Substitutions in a minibinder against a Lactobacillus PTS EIIA protein

The target is a PTS EIIA type-2 domain-containing protein from Lactobacillus.

Target sequence: MLEKSKAKKDLFKGKDDSITNQKSTFQEIATSIAKIMKIDSDEVLASLESREKVNNTALVQGLALPHIILKENFSPWLYVFTSDKCIADWDCLDDSKVKILICLVIPQKVNQQDDNFKKIRHVISKLAEDDIVSQISKAKTAKQVINILENRR

Starting binder sequence: NLEEEDRELEEKIQEKIKELKKYPERKERGLRVLRNLTLRALEEGFDGGGWESLPKALVKDFSKAVEILQDLINNPEAVKKYPHV

This is the structural model for those sequences.
């Protein structure tokens, strides 16, 4: 108990890359997340693809919010991925190409008392702010995106 | 089914955004509304019992988005009706 109270579950993990197509991006993200969580990468990839089939998770200004819903029990978290090249086959609603992904990694059964659950809701609310989205769109790295989302102002 | 309804609504949204390209201020407002409705649907999924309710929330909010985008196409003064909050 004491050691676990010191090692809080990280809300953010991130990676930078130079990938230019959606399929390769999903494969890379699935491999990375599966390694972090010690689960099958095929489960992660299938979840990404299944969600994207419902409708496009790309929003505006190069930002997409993919969803990864997994059967395991864990504290939800955010995986931030940036590509310094446009993902050429993935368009946002404003016709910009996706460059920055904030992937929601969540269990099928959410513990609503989980601390990360509340923090993710706060992050989602910040994405409604034009200034926040503008700052994210200019970010070059996942660390810069995470810093923007963690700052109060 | 909800997934098919979502896809049809997304297609209508894309068509209306294309029509708004000739009205840049109205297009900008429409895109802001659409982003904010999508973010609200995500929050509703969190509040309403997890991600199983997300397609229903998206259908509800995308139906509203189609109406707002059509109003922006039809009425130049509609820009004043739809603040981002």
């Amino acid at each position: 108990m004491l050691e676990k109270s010191k090692a809080k579950k990280d809300l953010f993990k991130g990676k930078d890359d130079s990938i230019t197509n959606q399929k390769s991006t999903f494969q890379e993200i699935a491999t990375s997340i599966a390694k972090i969580m010690k689960i099958d990468s095929d489960e992660v990839l299938a979840s990404l693809e299944s969600r994207e089939k419902v409708n496009n998770t790309a929003l505006v200004q190069g930002l997409a919010l993919p969803h990864i819903i997994l059967k395991e029990n864990f504290s939800p978290w955010l995986y931030v991925f940036t590509s310094d090249k446009c993902i050429a086959d993935w368009d946002c609603l404003d016709d910009s190409k996706v460059k920055i992904l904030i992937c929601l990694v969540i269990p099928q059964k959410v513990n609503q008392q989980d601390d990360n659950f509340k923090k993710i809701r706060h992050v989602i609310s910040k994405l409604a702010e034009d200034d926040i989205v503008s700052q994210i769109s200019k970010a070059k790295t996942a660390k810069q995106v995470i810093n923007i989302l963690e700052n109060r102002r | 089914n909800l997934e098919e309804e979502d896809r049809e609504l997304e297609e209508k949204i894309q068509e209306k955004i294309k029509e708004l390209k000739k009205y840049p201020e109205r297009k900008e407002r429409g895109l802001r509304v659409l982003r904010n409705l999508t973010l609200r649907a995500l929050e509703e999924g969190f509040d309403g019992g997890g991600w199983e309710s997300l397609p229903k929330a998206l259908v509800k909010d995308f139906s509203k988005a189609v109406e707002i985008l059509q109003d922006l196409i039809n009425n130049p003064e509609a820009v004043k009706k739809y603040p981002h909050v």

All structures and binding changes described here are computational predictions rather than experimental observations.

The first step is E10Y, in the binder's first helix, and predicted affinity rises sharply. The glutamate made a hydrogen bond to the backbone of target N56. The tyrosine instead lies against target N55, N56 and L93, and binder R7 gains a hydrogen bond to the backbone of target K53. A broad ring probably covers these loops better than a small charged group can. E10Y is carried forward.

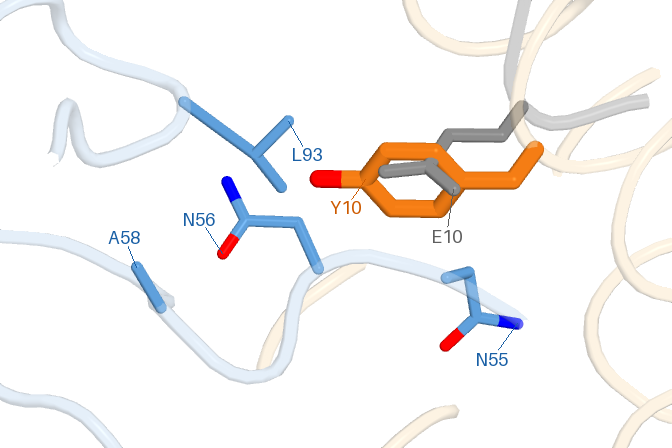
E10Y beside target N55, N56 and L93, with the old side chain in gray, the new one in orange and target residues in blue. Only one of the repeated predictions is pictured each time, with dashes for its possible hydrogen bonds; the discussion ignores those that don't recur across predictions.

D47L, in the second helix, leaves predicted affinity about the same. The leucine keeps a backbone hydrogen bond to target Q112 and rests against target R121, but cannot make the aspartate's salt bridge to it. Binder E43 takes over that pairing, which may cancel the loss. D47 stays.

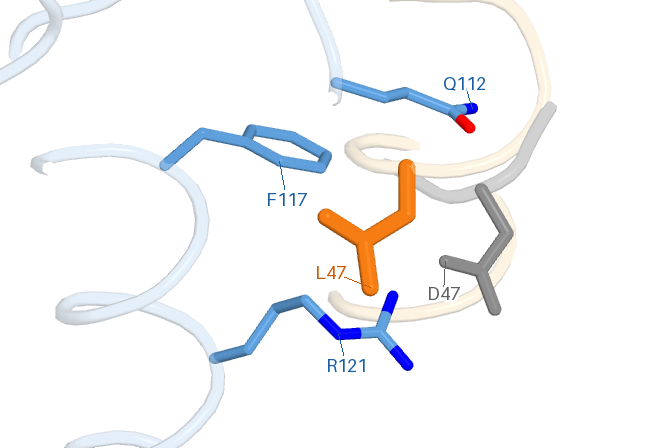
D47L with target Q112, F117 and R121.

With D6V, in the first helix, the design ranks higher. The aspartate touched target V54, whereas the valine reaches both V54 and N55, and binder F62 also settles against N55. A nonpolar side chain is plausibly a better neighbor for the target's valine than a carboxylate that prefers water. D6V joins the best design so far.

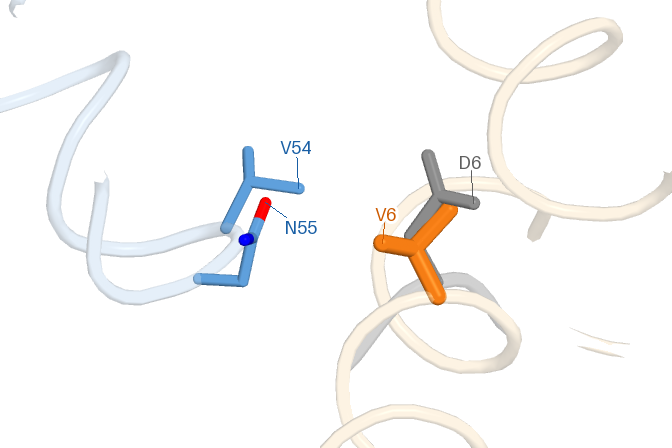
D6V next to target V54 and N55.

L42Y+P55L, in the second and third helices respectively, gives a better predicted binder. L42 lay against H67 on a target strand. The tyrosine keeps that contact, extends to target L65 and L104, and forms hydrogen bonds with target R51 and the L65 backbone, so it seems suited to a site with both greasy and polar parts. Binder L55 meets target V54, where the proline had no lasting contact. Either substitution could account for the gain, and both are kept.

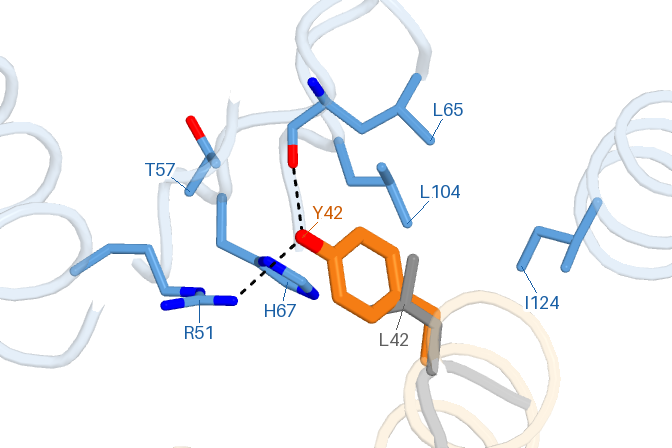
L42Y among target R51, L65, H67 and L104.

R35H, in the second helix, makes little difference to the ranking. The arginine formed a salt bridge with target D130, touched V133 and donated hydrogen bonds to the backbone of L127 and A128. Histidine retains the L127 bond and leans on A128. The contacts do not explain why losing the rest costs so little. R35 remains.

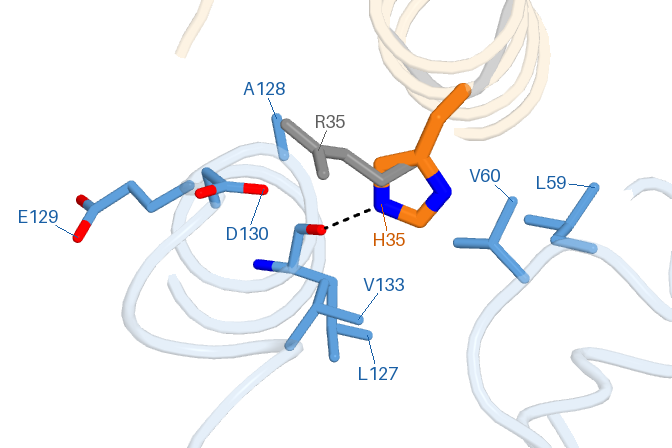
R35H with target L127, A128, D130 and V133.

The next step, R32H+L54S, is disfavored by the calculation. In the second helix, H32 only grazes target D130, with which the arginine had a salt bridge. In the third, the small polar S54 gives up the leucine's contact with target H67. Binder Y42 also loses its hydrogen bonds and its contact with target L104, so L54 may help seat the tyrosine, although the effects of the two substitutions cannot be separated. Neither is kept.

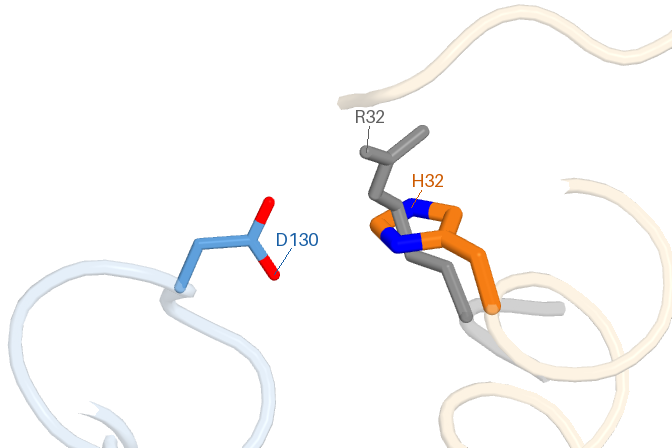
R32H and target D130.

For Y10R+N36E, predicted affinity falls steeply. R10 touches target N56 and bonds to its backbone, but lacks the tyrosine's contact with N55, and the bond from binder R7 to target K53 disappears. In the second helix, E36 loses the asparagine's contact with target A128. Given the first step, removing the ring is a likely cause, though N36E may contribute. The pair is dropped.

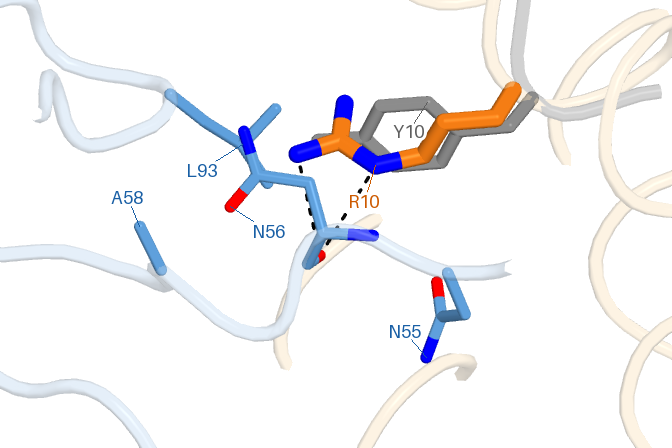
Y10R beside target N55, N56 and L93.

N1M+L9S+Q14E+F46L ranks about level with the best design so far. Binder positions 1 and 9 make no persistent contact before or after, and position 14 only brushes target L93. In the second helix, F46 sat among target P76, I106, V110, F117, I120 and R121. Leucine keeps I106 and F117 and adds a backbone hydrogen bond to target Q112, suggesting that this largely hydrophobic pocket accepts a smaller occupant. None of the four is retained.

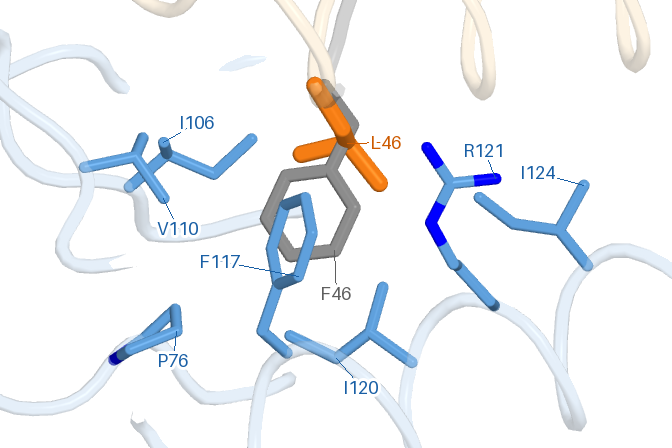
F46L among target P76, I106, V110, F117 and I120.

Predicted affinity holds steady with K27Y, in the second helix. The lysine was just within reach of target D95, and the tyrosine merely skims L93, D94 and D95 on the same loop. This position is probably too peripheral for a ring to bury much surface. The design keeps K27 at this step.

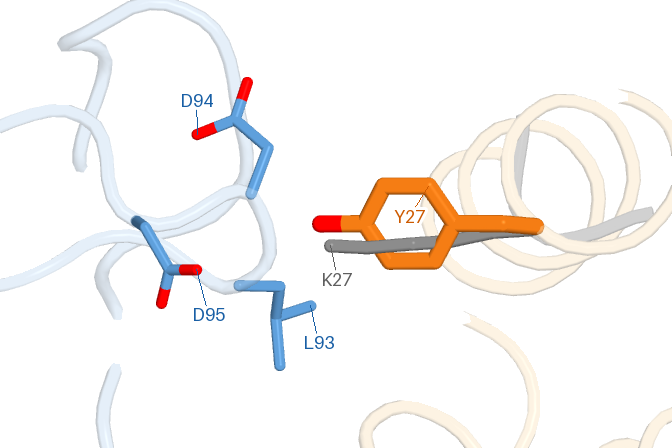
K27Y near target L93, D94 and D95.

E43I, also in the second helix, is neither favored nor disfavored. The glutamate's salt bridge with target R121 gives way to a nonpolar contact with I124 on the same target helix, apparently an even trade. The best design so far is unchanged.

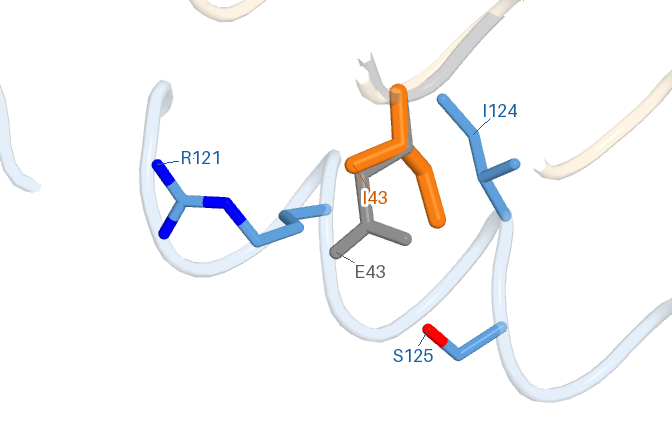
E43I with target R121, I124 and S125.

G49S+L55Y yields a comparable predicted binder. Position 49, in a binder loop, stays at the fringe of target Q108. Y55 keeps the leucine's contact with target V54 and adds R51, but binder Y42 loses its bond to the target L65 backbone, and binder D47 its salt bridge. The gains and losses may offset each other, and the pair is set aside.

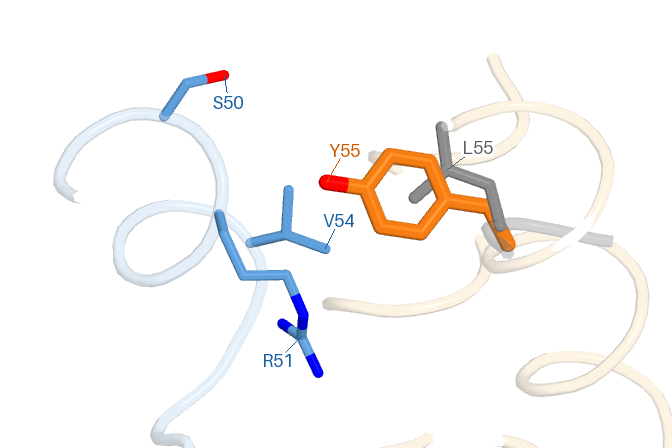
L55Y beside target S50, R51 and V54.

With K27Y+L34A+L39V+E43I, all in the second helix, predicted affinity is higher. Y27 remains peripheral, and A34 largely withdraws from target L93. V39 touches target I124, L127 and A128 just as the leucine did, while I43 exchanges target R121 for I124 and S125. Binder R35 now also lies against target L59 and D130. Smaller side chains at 34 and 39 might let the helix sit more snugly, but neither is tested alone, and K27Y and E43I were each neutral, so the gain belongs to the combination. All four are carried forward.

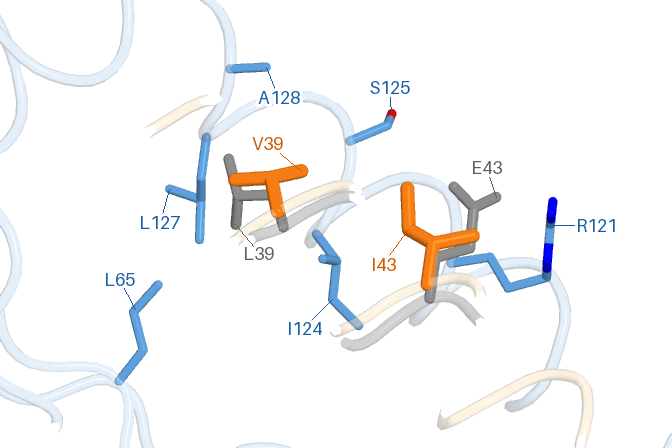
L39V+E43I with target R121, I124, S125, L127 and A128.

R7V+R35K+I43V+F46L produces no clear change in predicted affinity. In the first helix, V7 trades the hydrogen bond to target K53 for contact with V54. K35 preserves the bonds to the target L127 and A128 backbone but not the D130 salt bridge. V43 touches target R121 and S125, and L46 touches target L104, I106 and F117. As with histidine at 35, the salt bridge looks dispensable. These substitutions are not adopted.

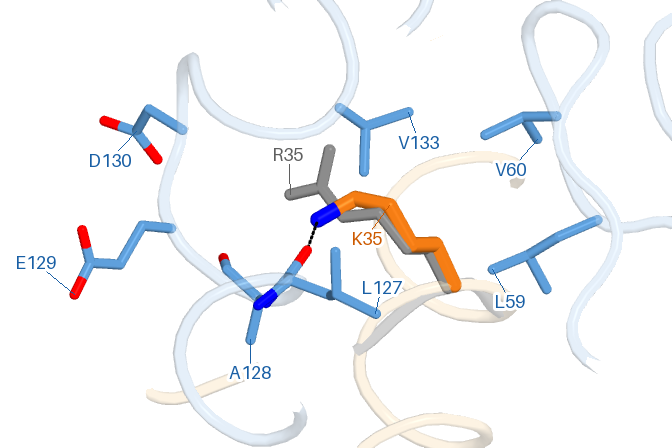
R35K with target L59, L127, A128 and D130.

Y27F+L58Y makes a poorer predicted binder. F27, like the tyrosine, hardly reaches the target. In the third helix, L58 was marginal too, whereas Y58 presses against target R51 and H67 and forms a hydrogen bond with R51. Meanwhile binder Y42 loses its own bond to R51, and binder G50 its backbone bond to target Q108. The new tyrosine may compete for a partner already in use, though a cost from Y27F cannot be excluded. Both are discarded.

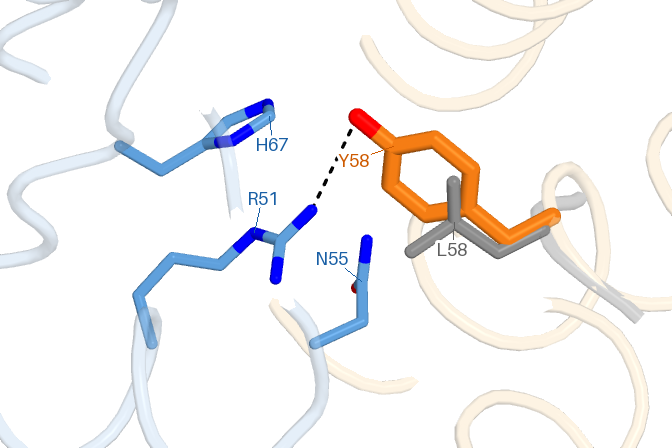
L58Y near target R51, N55 and H67.

The ranking barely moves with V39L+F46L+E67D+I68M. Leucine at 39 meets the same target residues as valine, which argues against V39 alone explaining the earlier gain. L46 sits against target I106, F117 and I120, again consistent with a tolerant pocket. Binder positions 67 and 68, in the third helix, have no stable contact with the target in either form. Nothing is carried forward.

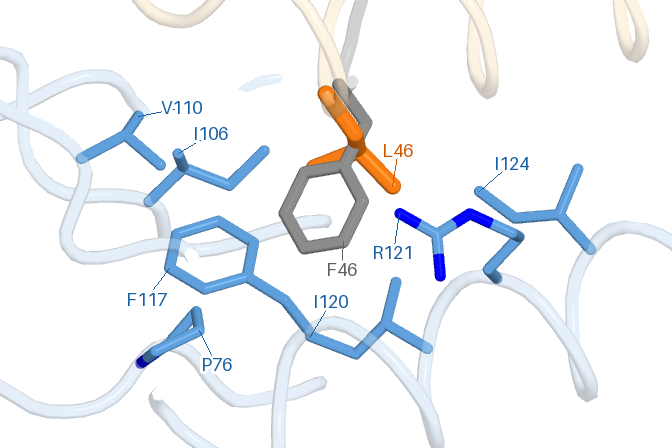
F46L with target I106, F117, I120 and I124.

V6T leaves predicted affinity essentially where it was. Threonine has the same branched shape as valine and likewise rests on target V54. Since both are uncharged and aspartate ranked lower than valine, shape and lack of charge may matter more here than strict hydrophobicity. V6 stays.

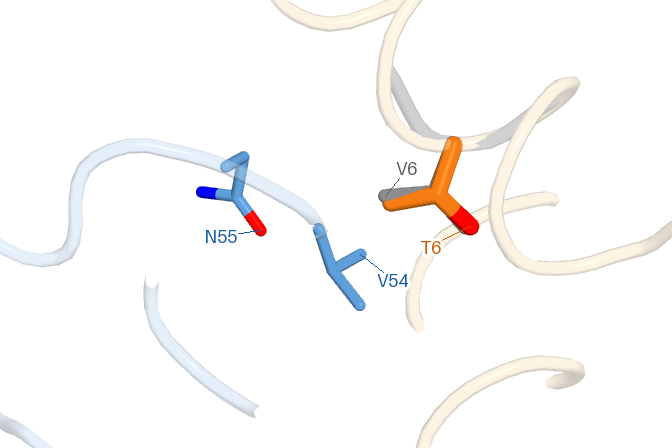
V6T next to target V54 and N55.

The best design overall carries D6V+E10Y+K27Y+L34A+L39V+L42Y+E43I+P55L. Its predicted affinity is far higher than that of the starting binder, and its interface is modelled with confidence.

Final binder sequence: NLEEEVRELYEKIQEKIKELKKYPERYERGLRVARNLTVRAYIEGFDGGGWESLLKALVKDFSKAVEILQDLINNPEAVKKYPHV

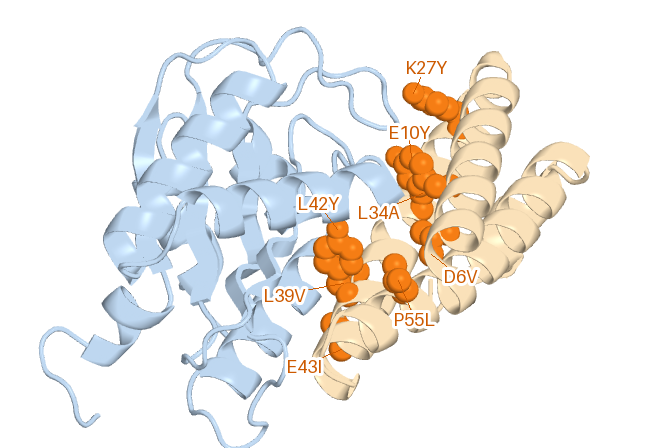
The whole final complex, with the target in pale blue, the binder in pale orange and side chains that differ from the start as orange spheres.

The predictions favor a binder whose second helix carries most of the interface, supported by the first and third. In the first helix, the clearest preferences are tyrosine at 10, against target N55, N56 and L93, and a small, branched, uncharged residue at 6, against target V54. In the second, they favor aliphatic residues at 39 along the target helix bearing I124, and phenylalanine or leucine at 46 by target I106 and F117. Tyrosine at 42, reaching target R51, L65 and H67, is favored together with leucine at 55, while Y27, A34, V39 and I43 are favored as a set. Position 35 accepts arginine, lysine or histidine, each of which bonds to the target backbone at L127.

The calculation argues against the charged residues tried at binder positions 6 and 10. It also disfavors the combinations that cost Y42 its bond to target R51, namely histidine at 32 with serine at 54, and phenylalanine at 27 with tyrosine at 58. Individual salt bridges from binder positions 35, 43 and 47, by contrast, can be given up with little predicted effect.